Designing a nanobody against yeast sister chromatid cohesion protein 1

The target is a segment of sister chromatid cohesion protein 1 from Saccharomyces cerevisiae, a subunit of the cohesin complex. Its binding site is mostly helical, bordered by loops and a short stretch of strand.

Target sequence: MASKAIVQMAKILRKELSEEKEVIFTDVLKSQANTEPENITKREASRGFFDILSLATEGCIGLSQTEAFGNIKIDAKPALFERFI

Starting nanobody (VHH): QVQLQESGGGLVQAGGSLRLSCAASGSTSNILIMGWYRQAPGKEREFVAGISSDGSTRYADSVKGRFTISRDNDTVYLQMNSLKPEDTAVYYCAAFVLSSGRSRLIYRYWGQGTQVTVSS

In silico complex, binder last:
Amino acid sequence: MASKAIVQMAKILRKELSEEKEVIFTDVLKSQANTEPENITKREASRGFFDILSLATEGCIGLSQTEAFGNIKIDAKPALFERFI
Amino acid sequence: QVQLQESGGGLVQAGGSLRLSCAASGSTSNILIMGWYRQAPGKEREFVAGISSDGSTRYADSVKGRFTISRDNDTVYLQMNSLKPEDTAVYYCAAFVLSSGRSRLIYRYWGQGTQVTVSS
């Protein structure tokens, strides 16, 4: 059974990715924490990113990075709109 | 900048064990998560295990109970027990680093990969 945190992250991503083809992970963290990027703690970023990794492992989202150093981009897969409701 | 150096791969019989190591060097203070991905021939690179800076761990379902990730400072280990032929892959160390400054970007670094081959 999925954790409450993973369900919440999926809900946020469904909203964000209904409006855009892809989103940037740190923008998702801003939405989740309702704060400015510079106020996001290392602990908050670690937890949010683990939830993103879990959703990617479950086939709900794709993660991509076009450069060796750059933003991590998130795109939706169909399962995002079917699972963790 | 972060550099990752893997070691510990090799050839092993099914049911055997291997321990992978990944040493991170460079600007390591903002590493959020270190972990392991693997890529078998003809398949996409898949997540295997990760460990956060606070010690929290995550595992792919296919390896739970068999693999254990651990960390000692900036070196991460993957203890792989009860290996199966389907575990055969190139294993890549990854580090996810939170940028300093206001943007709070996440940078992903890869190691060069180490081959693990499990024979039946």
């Amino acid at each position: 059974m999925a954790s409450k945190a993973i369900v919440q992250m999926a809900k946020i991503l469904r909203k964000e990715l209904s409006e855009e083809k892809e989103v940037i992970f740190t923008d998702v963290l801003k939405s989740q924490a309702n704060t400015e990027p510079e106020n996001i703690t290392k602990r908050e970023a670690s937890r949010g990113f683990f939830d993103i990794l879990s959703l990617a492992t479950e086939g709900c989202i794709g993660l991509s990075q076009t450069e060796a150093f750059g933003n991590i981009k998130i795109d939706a897969k169909p399962a995002l709109f079917e699972r963790f409701i | 900048q972060v550099q990752l150096q893997e070691s510990g791969g090799g050839l092993v019989q099914a049911g055997g064990s291997l321990r992978l190591s990944c040493a991170a060097s460079g600007s390591t203070s903002n590493i959020l998560i270190m972990g392991w991905y693997r890529q078998a021939p003809g398949k996409e690179r898949e997540f295997v295990a990760g460990i956060s800076s606070d010690g929290s761990t995550r595992y792919a379902d296919s390896v739970k109970g068999r693999f254990t990730i651990s960390r000692d400072n900036d070196t991460v280990y993957l203890q792989m027990n009860s290996l199966k032929p389907e575990d055969t892959a190139v294993y890549y160390c990854a580090a996810f680093v939170l940028s300093s400054g206001r943007s709070r970007l996440i940078y992903r670094y890869w190691g060069q990969g180490t081959q693990v081959t499990v024979s039946s």

Every structure and binding outcome here is computed, and none has been measured. Residues are numbered sequentially along each chain, not by an antibody scheme. Each candidate makes swaps in the baseline, the best nanobody so far, and replaces it only if predicted to be better.

1. What does R104I do in CDR3? It is predicted to weaken binding. The binder's Arg104 rests against target Pro37, whereas the isoleucine version cannot be placed reliably, so no new contacts are available to explain the loss.

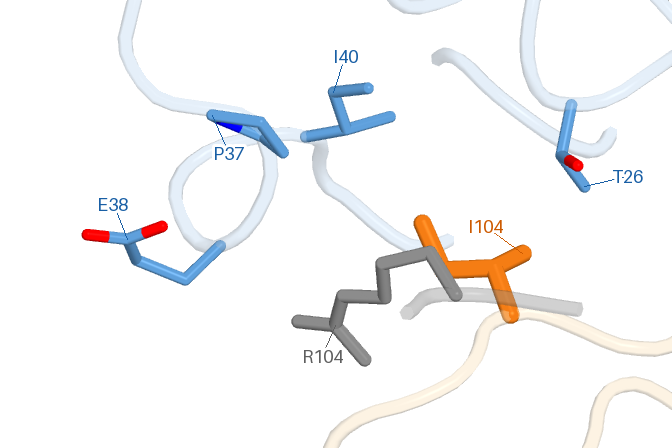
R104I near target Pro37 and Ile40, with the old side chain gray, the new one orange and target residues blue. In every panel, a dashed line is a polar contact in that particular model; the text counts only contacts that most of the models share.

2. How does S56D/R58L fare in CDR2? It is a predicted gain and becomes the baseline. The binder's Asp56 keeps serine's contact with target Phe50 and adds a salt bridge to target Arg47. At binder position 58, leucine gives up arginine's hydrogen bonds and its salt bridge to target Asp51, lying instead against target Phe50, Leu53 and Ser54. Either the new charge pair or the nonpolar packing could be responsible.

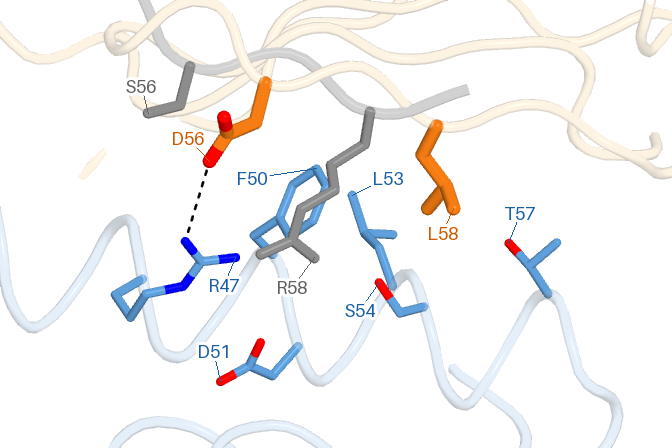
S56D/R58L with target Arg47, Phe50, Asp51, Leu53 and Ser54.

3. What follows from L32I in CDR1? The candidate is predicted to bind more tightly, and the swap is carried forward. Leucine touches target Lys42, Ala45 and Ser46, while isoleucine touches Ser46 and Phe49. Branching closer to the backbone may fit better beside that aromatic ring. Elsewhere, binder Ile106 gains a backbone hydrogen bond with target Ile72, so the benefit need not be local.

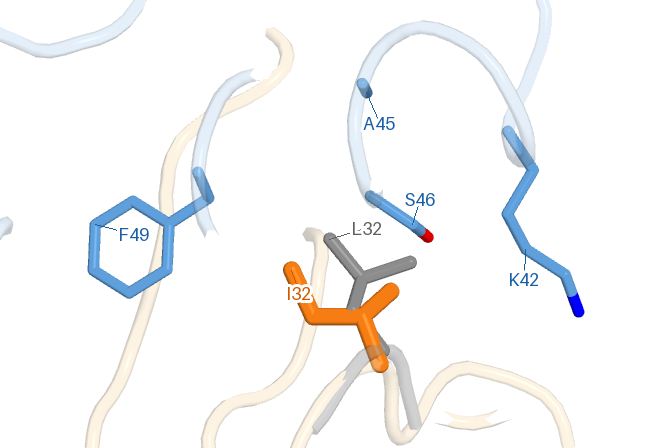
L32I beside target Lys42, Ala45, Ser46 and Phe49.

4. How does F96Y/I106V compare with the baseline? Predicted binding is about the same, so the baseline stays. Either ring at binder position 96 meets target Phe49, Leu53 and Ile72. Valine likewise preserves isoleucine's contacts with target Phe25, Phe49 and Ile72, including the backbone bond. These conservative swaps appear to cover the same hydrophobic patch.

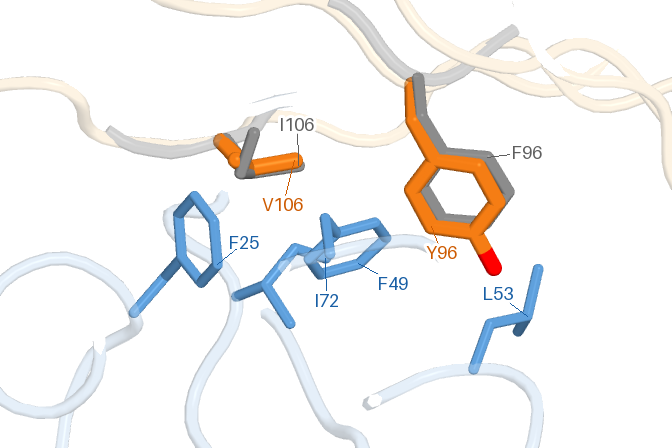
F96Y/I106V with target Phe25, Phe49, Leu53 and Ile72.

5. What is the effect of R102T/R104S? The calculation strongly disfavors it. Binder Arg102 lies against target Glu38, which threonine only grazes. Binder Arg104 contacts target Leu29 and Pro37 and hydrogen-bonds to the Ile40 backbone, whereas serine offers just a bond to the Pro37 backbone. Lost reach and positive charge are plausible causes, though neither swap can be blamed alone.

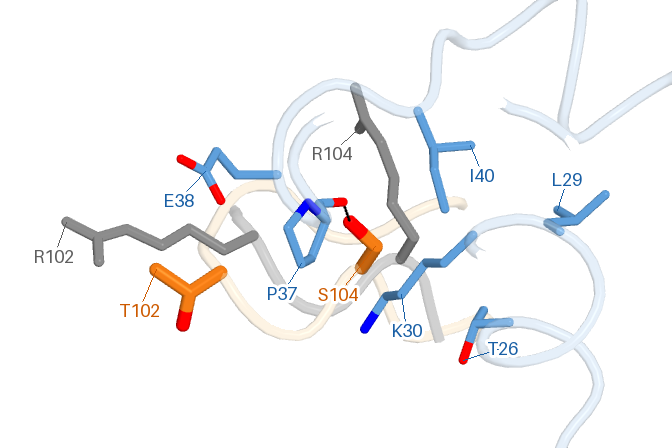
R102T/R104S near target Leu29, Pro37, Glu38 and Ile40.

6. What happens with L105D/I106V? The pair is predicted to stabilize the complex and joins the baseline. Binder Leu105 simply touches target Asn71, but aspartate also hydrogen-bonds to it and reaches target Ile24. Binder Val106 loses its packing against target Ile72, while retaining the backbone bond and the contacts with target Phe25 and Phe49. A polar partner for the asparagine is a reasonable explanation, although this candidate does not isolate it.

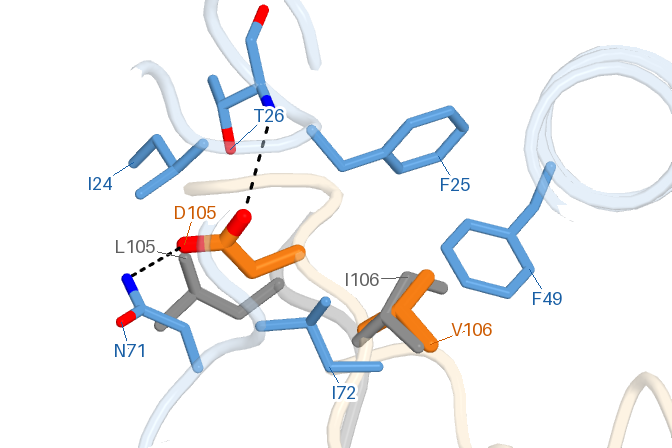
L105D/I106V with target Ile24, Phe25, Phe49, Asn71 and Ile72.

7. How does the complex respond to D56W? The result is a large predicted loss. Tryptophan touches target Arg47 and Phe50 but cannot form aspartate's salt bridge, and binder Asp105 also loses its hydrogen bond to target Asn71. Bulk seems a poor substitute for a complementary charge here.

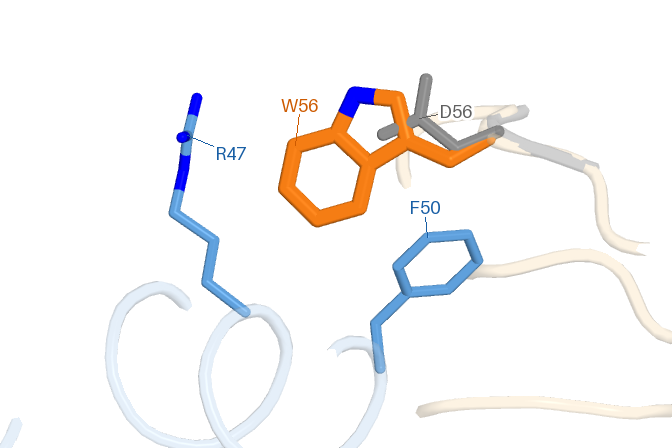
D56W beside target Arg47 and Phe50.

8. What comes of S103D? The calculation shows no clear preference, and the swap is not kept. Serine only brushes target Thr26 and Pro37, and aspartate only brushes Thr26. The position probably lies too near the rim for this change to matter.

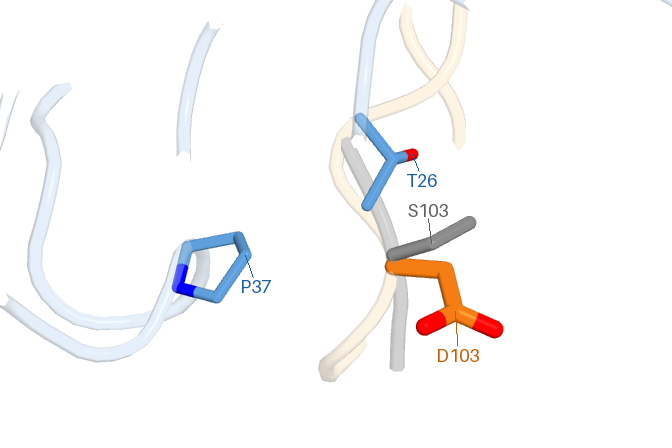
S103D near target Thr26 and Pro37.

9. How does F96K fare? It is predicted to bind much more weakly. Binder Phe96 sits among target Phe49, Leu53 and Ile72, and the lysine version yields no trustworthy arrangement. Since tyrosine is tolerated in candidate 4, the likely problem is replacing a ring with a charge in nonpolar surroundings.

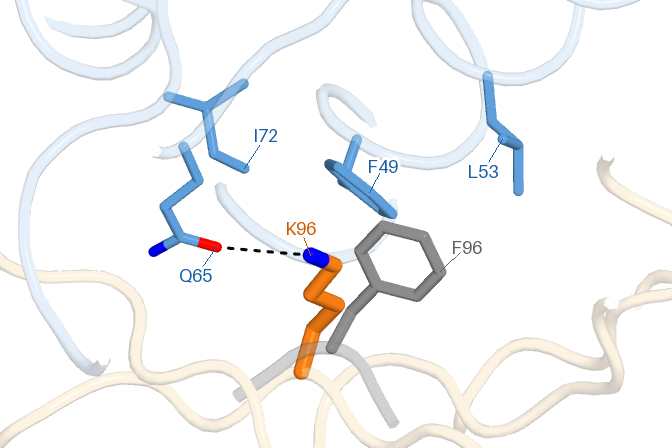
F96K with target Phe49, Leu53, Gln65 and Ile72.

10. What does V106P/R108Y do? It is expected to hurt severely. Proline has no backbone NH to donate, and binder position 106 loses both its bond with target Ile72 and its contact with target Phe49. Binder Tyr108 still touches target Gln65 and Ile72 and adds Phe49, but lacks arginine's hydrogen bonds to Gln65. Either disruption could loosen CDR3.

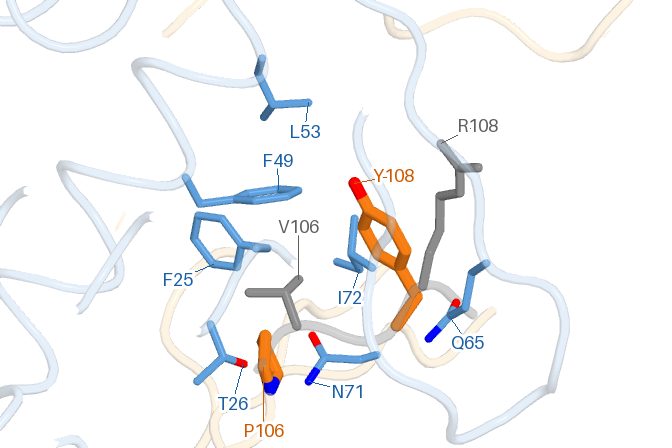
V106P/R108Y with target Phe25, Phe49, Gln65 and Ile72.

11. Where does Y107M leave the design? It is about level in predicted binding, so tyrosine stays. Binder Tyr107 lies along target Gly70 and Asn71, while methionine leans on neighboring Phe69. One contact with this target loop apparently compensates for another.

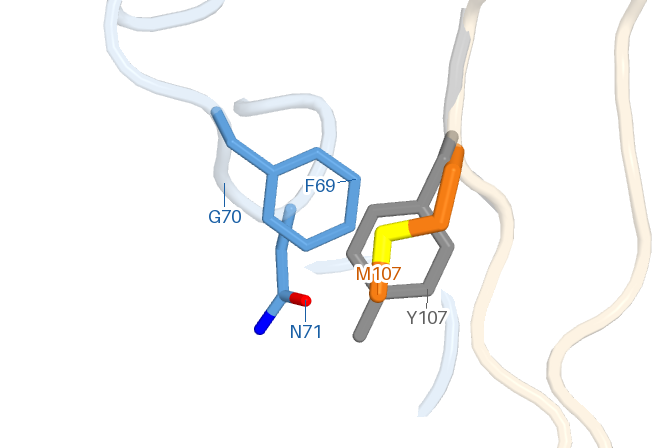
Y107M beside target Phe69, Gly70 and Asn71.

12. What is the outcome of Y107L/R108W? It is disfavored by the calculation. Binder Leu107 leaves target Gly70 and Asn71 and scarcely reaches Phe69. Binder Trp108 spreads onto target Leu63 and Ser64 and keeps its backbone bond to Gln65, but arginine's side-chain bond is gone. The backbone bond between binder Val106 and target Ile72 also disappears, suggesting that the broader packing does not repay what is lost.

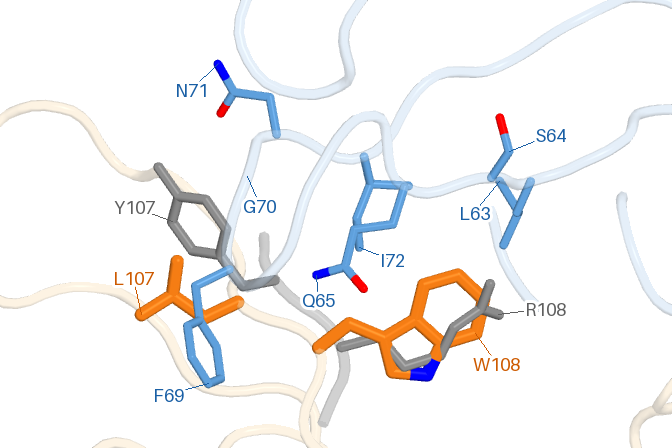
Y107L/R108W with target Leu63, Ser64, Gln65, Phe69 and Asn71.

13. How does D105Y compare? It is predicted to destabilize the complex. Tyrosine still touches target Asn71, but without aspartate's hydrogen bond or its contact with target Ile24. Next door, binder Val106 loses its backbone bond with target Ile72. Although contacts appear elsewhere, a small hydrogen-bond acceptor seems to suit this spot better.

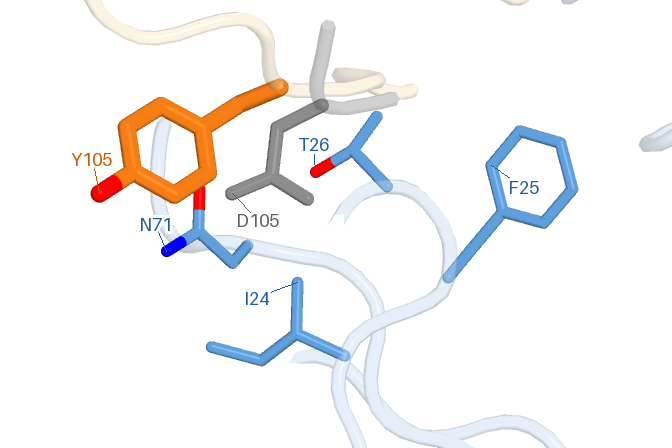
D105Y near target Ile24, Phe25, Thr26 and Asn71.

14. What happens with D56I/T57I? Predicted binding falls sharply. Binder Ile56 keeps the contact with target Phe50 but forfeits the salt bridge to Arg47, while binder position 57 hardly meets the target either way. The swaps are not separated here, but the parallel with D56W points toward the missing charge. As in that candidate, binder Asp105 also loses its bond to target Asn71.

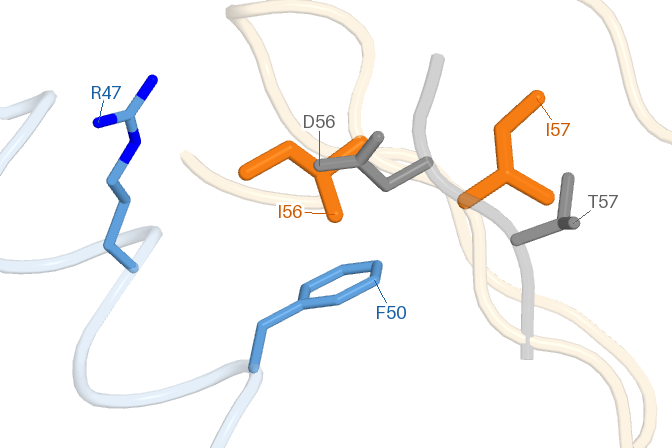
D56I/T57I beside target Arg47 and Phe50.

15. What is the effect of L98G/R104S? It brings a large predicted loss. In the baseline, binder Leu98 nestles against target Phe25, Lys42 and Ala45, and binder Arg104 reaches target Leu29, Pro37 and Ile40. Shortening both presumably strips away that support, but the modelled complex is too uncertain to show it.

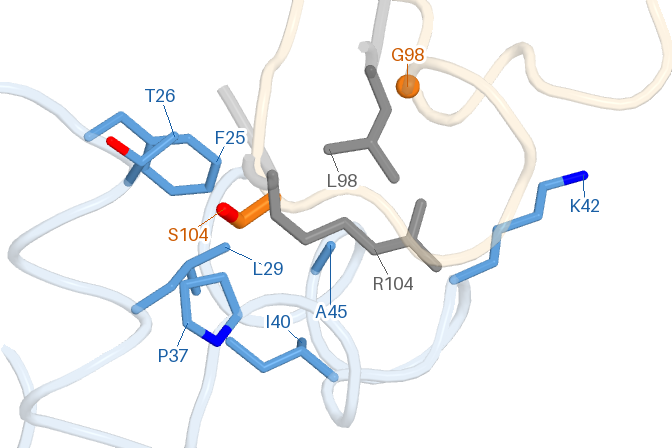
L98G/R104S with target Phe25, Leu29, Pro37, Ile40, Lys42 and Ala45.

16. How does D54S/V106M fare? The calculation heavily disfavors it. Binder Asp54 only skims target Arg43, and serine makes no lasting contact. Binder Met106 keeps valine's interactions and adds others with target Asn71 and Ile72, so the local contacts do not explain the result. Displacement of CDR1 may contribute, since binder Ile32 and Ile33 lose touch with target Phe49 and Leu53, respectively.

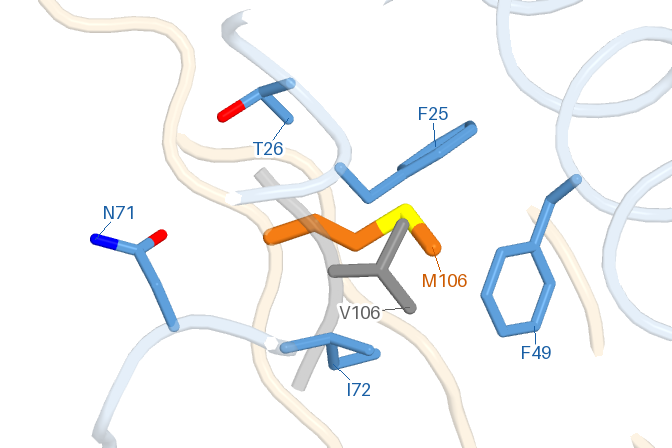
V106M with target Phe25, Phe49, Asn71 and Ile72.

17. What follows from L98D/R108N? The candidate is predicted to bind far more weakly, and its position on the target is unresolved. Aspartate would put a charge where leucine meets target Phe25 and Ala45, and asparagine may be too short to reproduce arginine's contacts with target Gln65 and Ile72. Either could account for the loss.

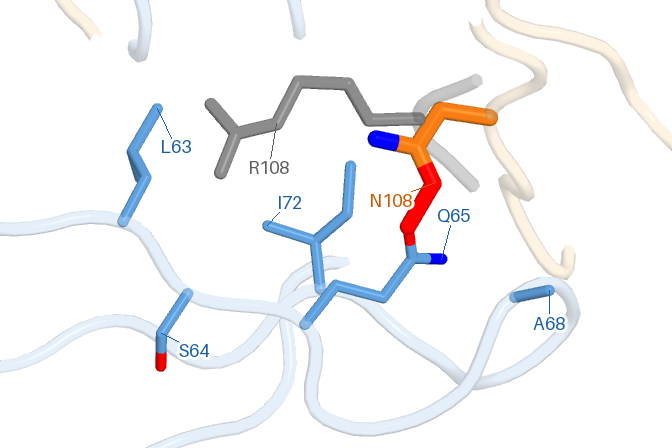
R108N near target Leu63, Ser64, Gln65 and Ile72.

The best design is candidate 6, which carries L32I/S56D/R58L/L105D/I106V. It is predicted to bind far more tightly than the starting nanobody, with moderate confidence in the modelled interface.

Final sequence: QVQLQESGGGLVQAGGSLRLSCAASGSTSNIIIMGWYRQAPGKEREFVAGISSDGDTLYADSVKGRFTISRDNDTVYLQMNSLKPEDTAVYYCAAFVLSSGRSRDVYRYWGQGTQVTVSS

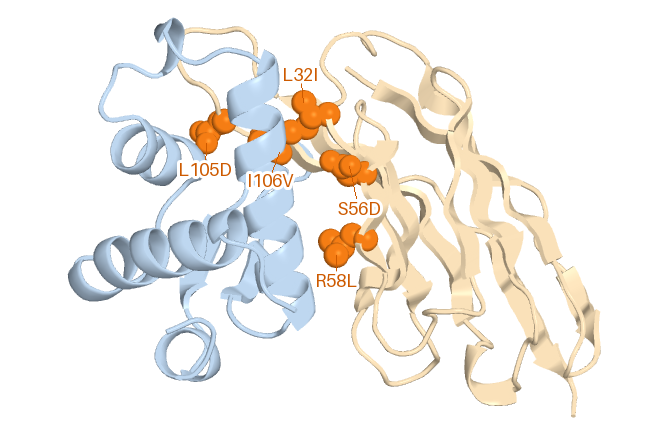
The final complex, with the target pale blue, the binder pale orange and side chains that differ from the start as orange spheres.

Against this target, the predictions favor nonpolar cover for target Phe25, Phe49, Phe50, Leu53 and Ile72. The binder supplies it with aliphatic Ile32, Ile33, Leu58 and Leu98, an aromatic ring at 96, and valine or isoleucine at 106, whose backbone pairs with target Ile72. Around that core they favor matched polar partners: binder Asp56 for target Arg47, binder Asp105 for target Asn71, and a long binder Arg104 reaching target Pro37 and Ile40. Binder Arg108 appears to suit target Gln65, although the evidence for binder positions 58, 98, 106 and 108 comes only from paired swaps.

Binder positions 103 and 107 each tolerate the single swap tried. The predictions argue against placing charge in the hydrophobic core, removing the binder's acids at 56 or 105, or shortening its Arg104, and they disfavor the pairs containing proline or methionine at 106. A larger side chain with extra contacts is no assurance of a predicted gain.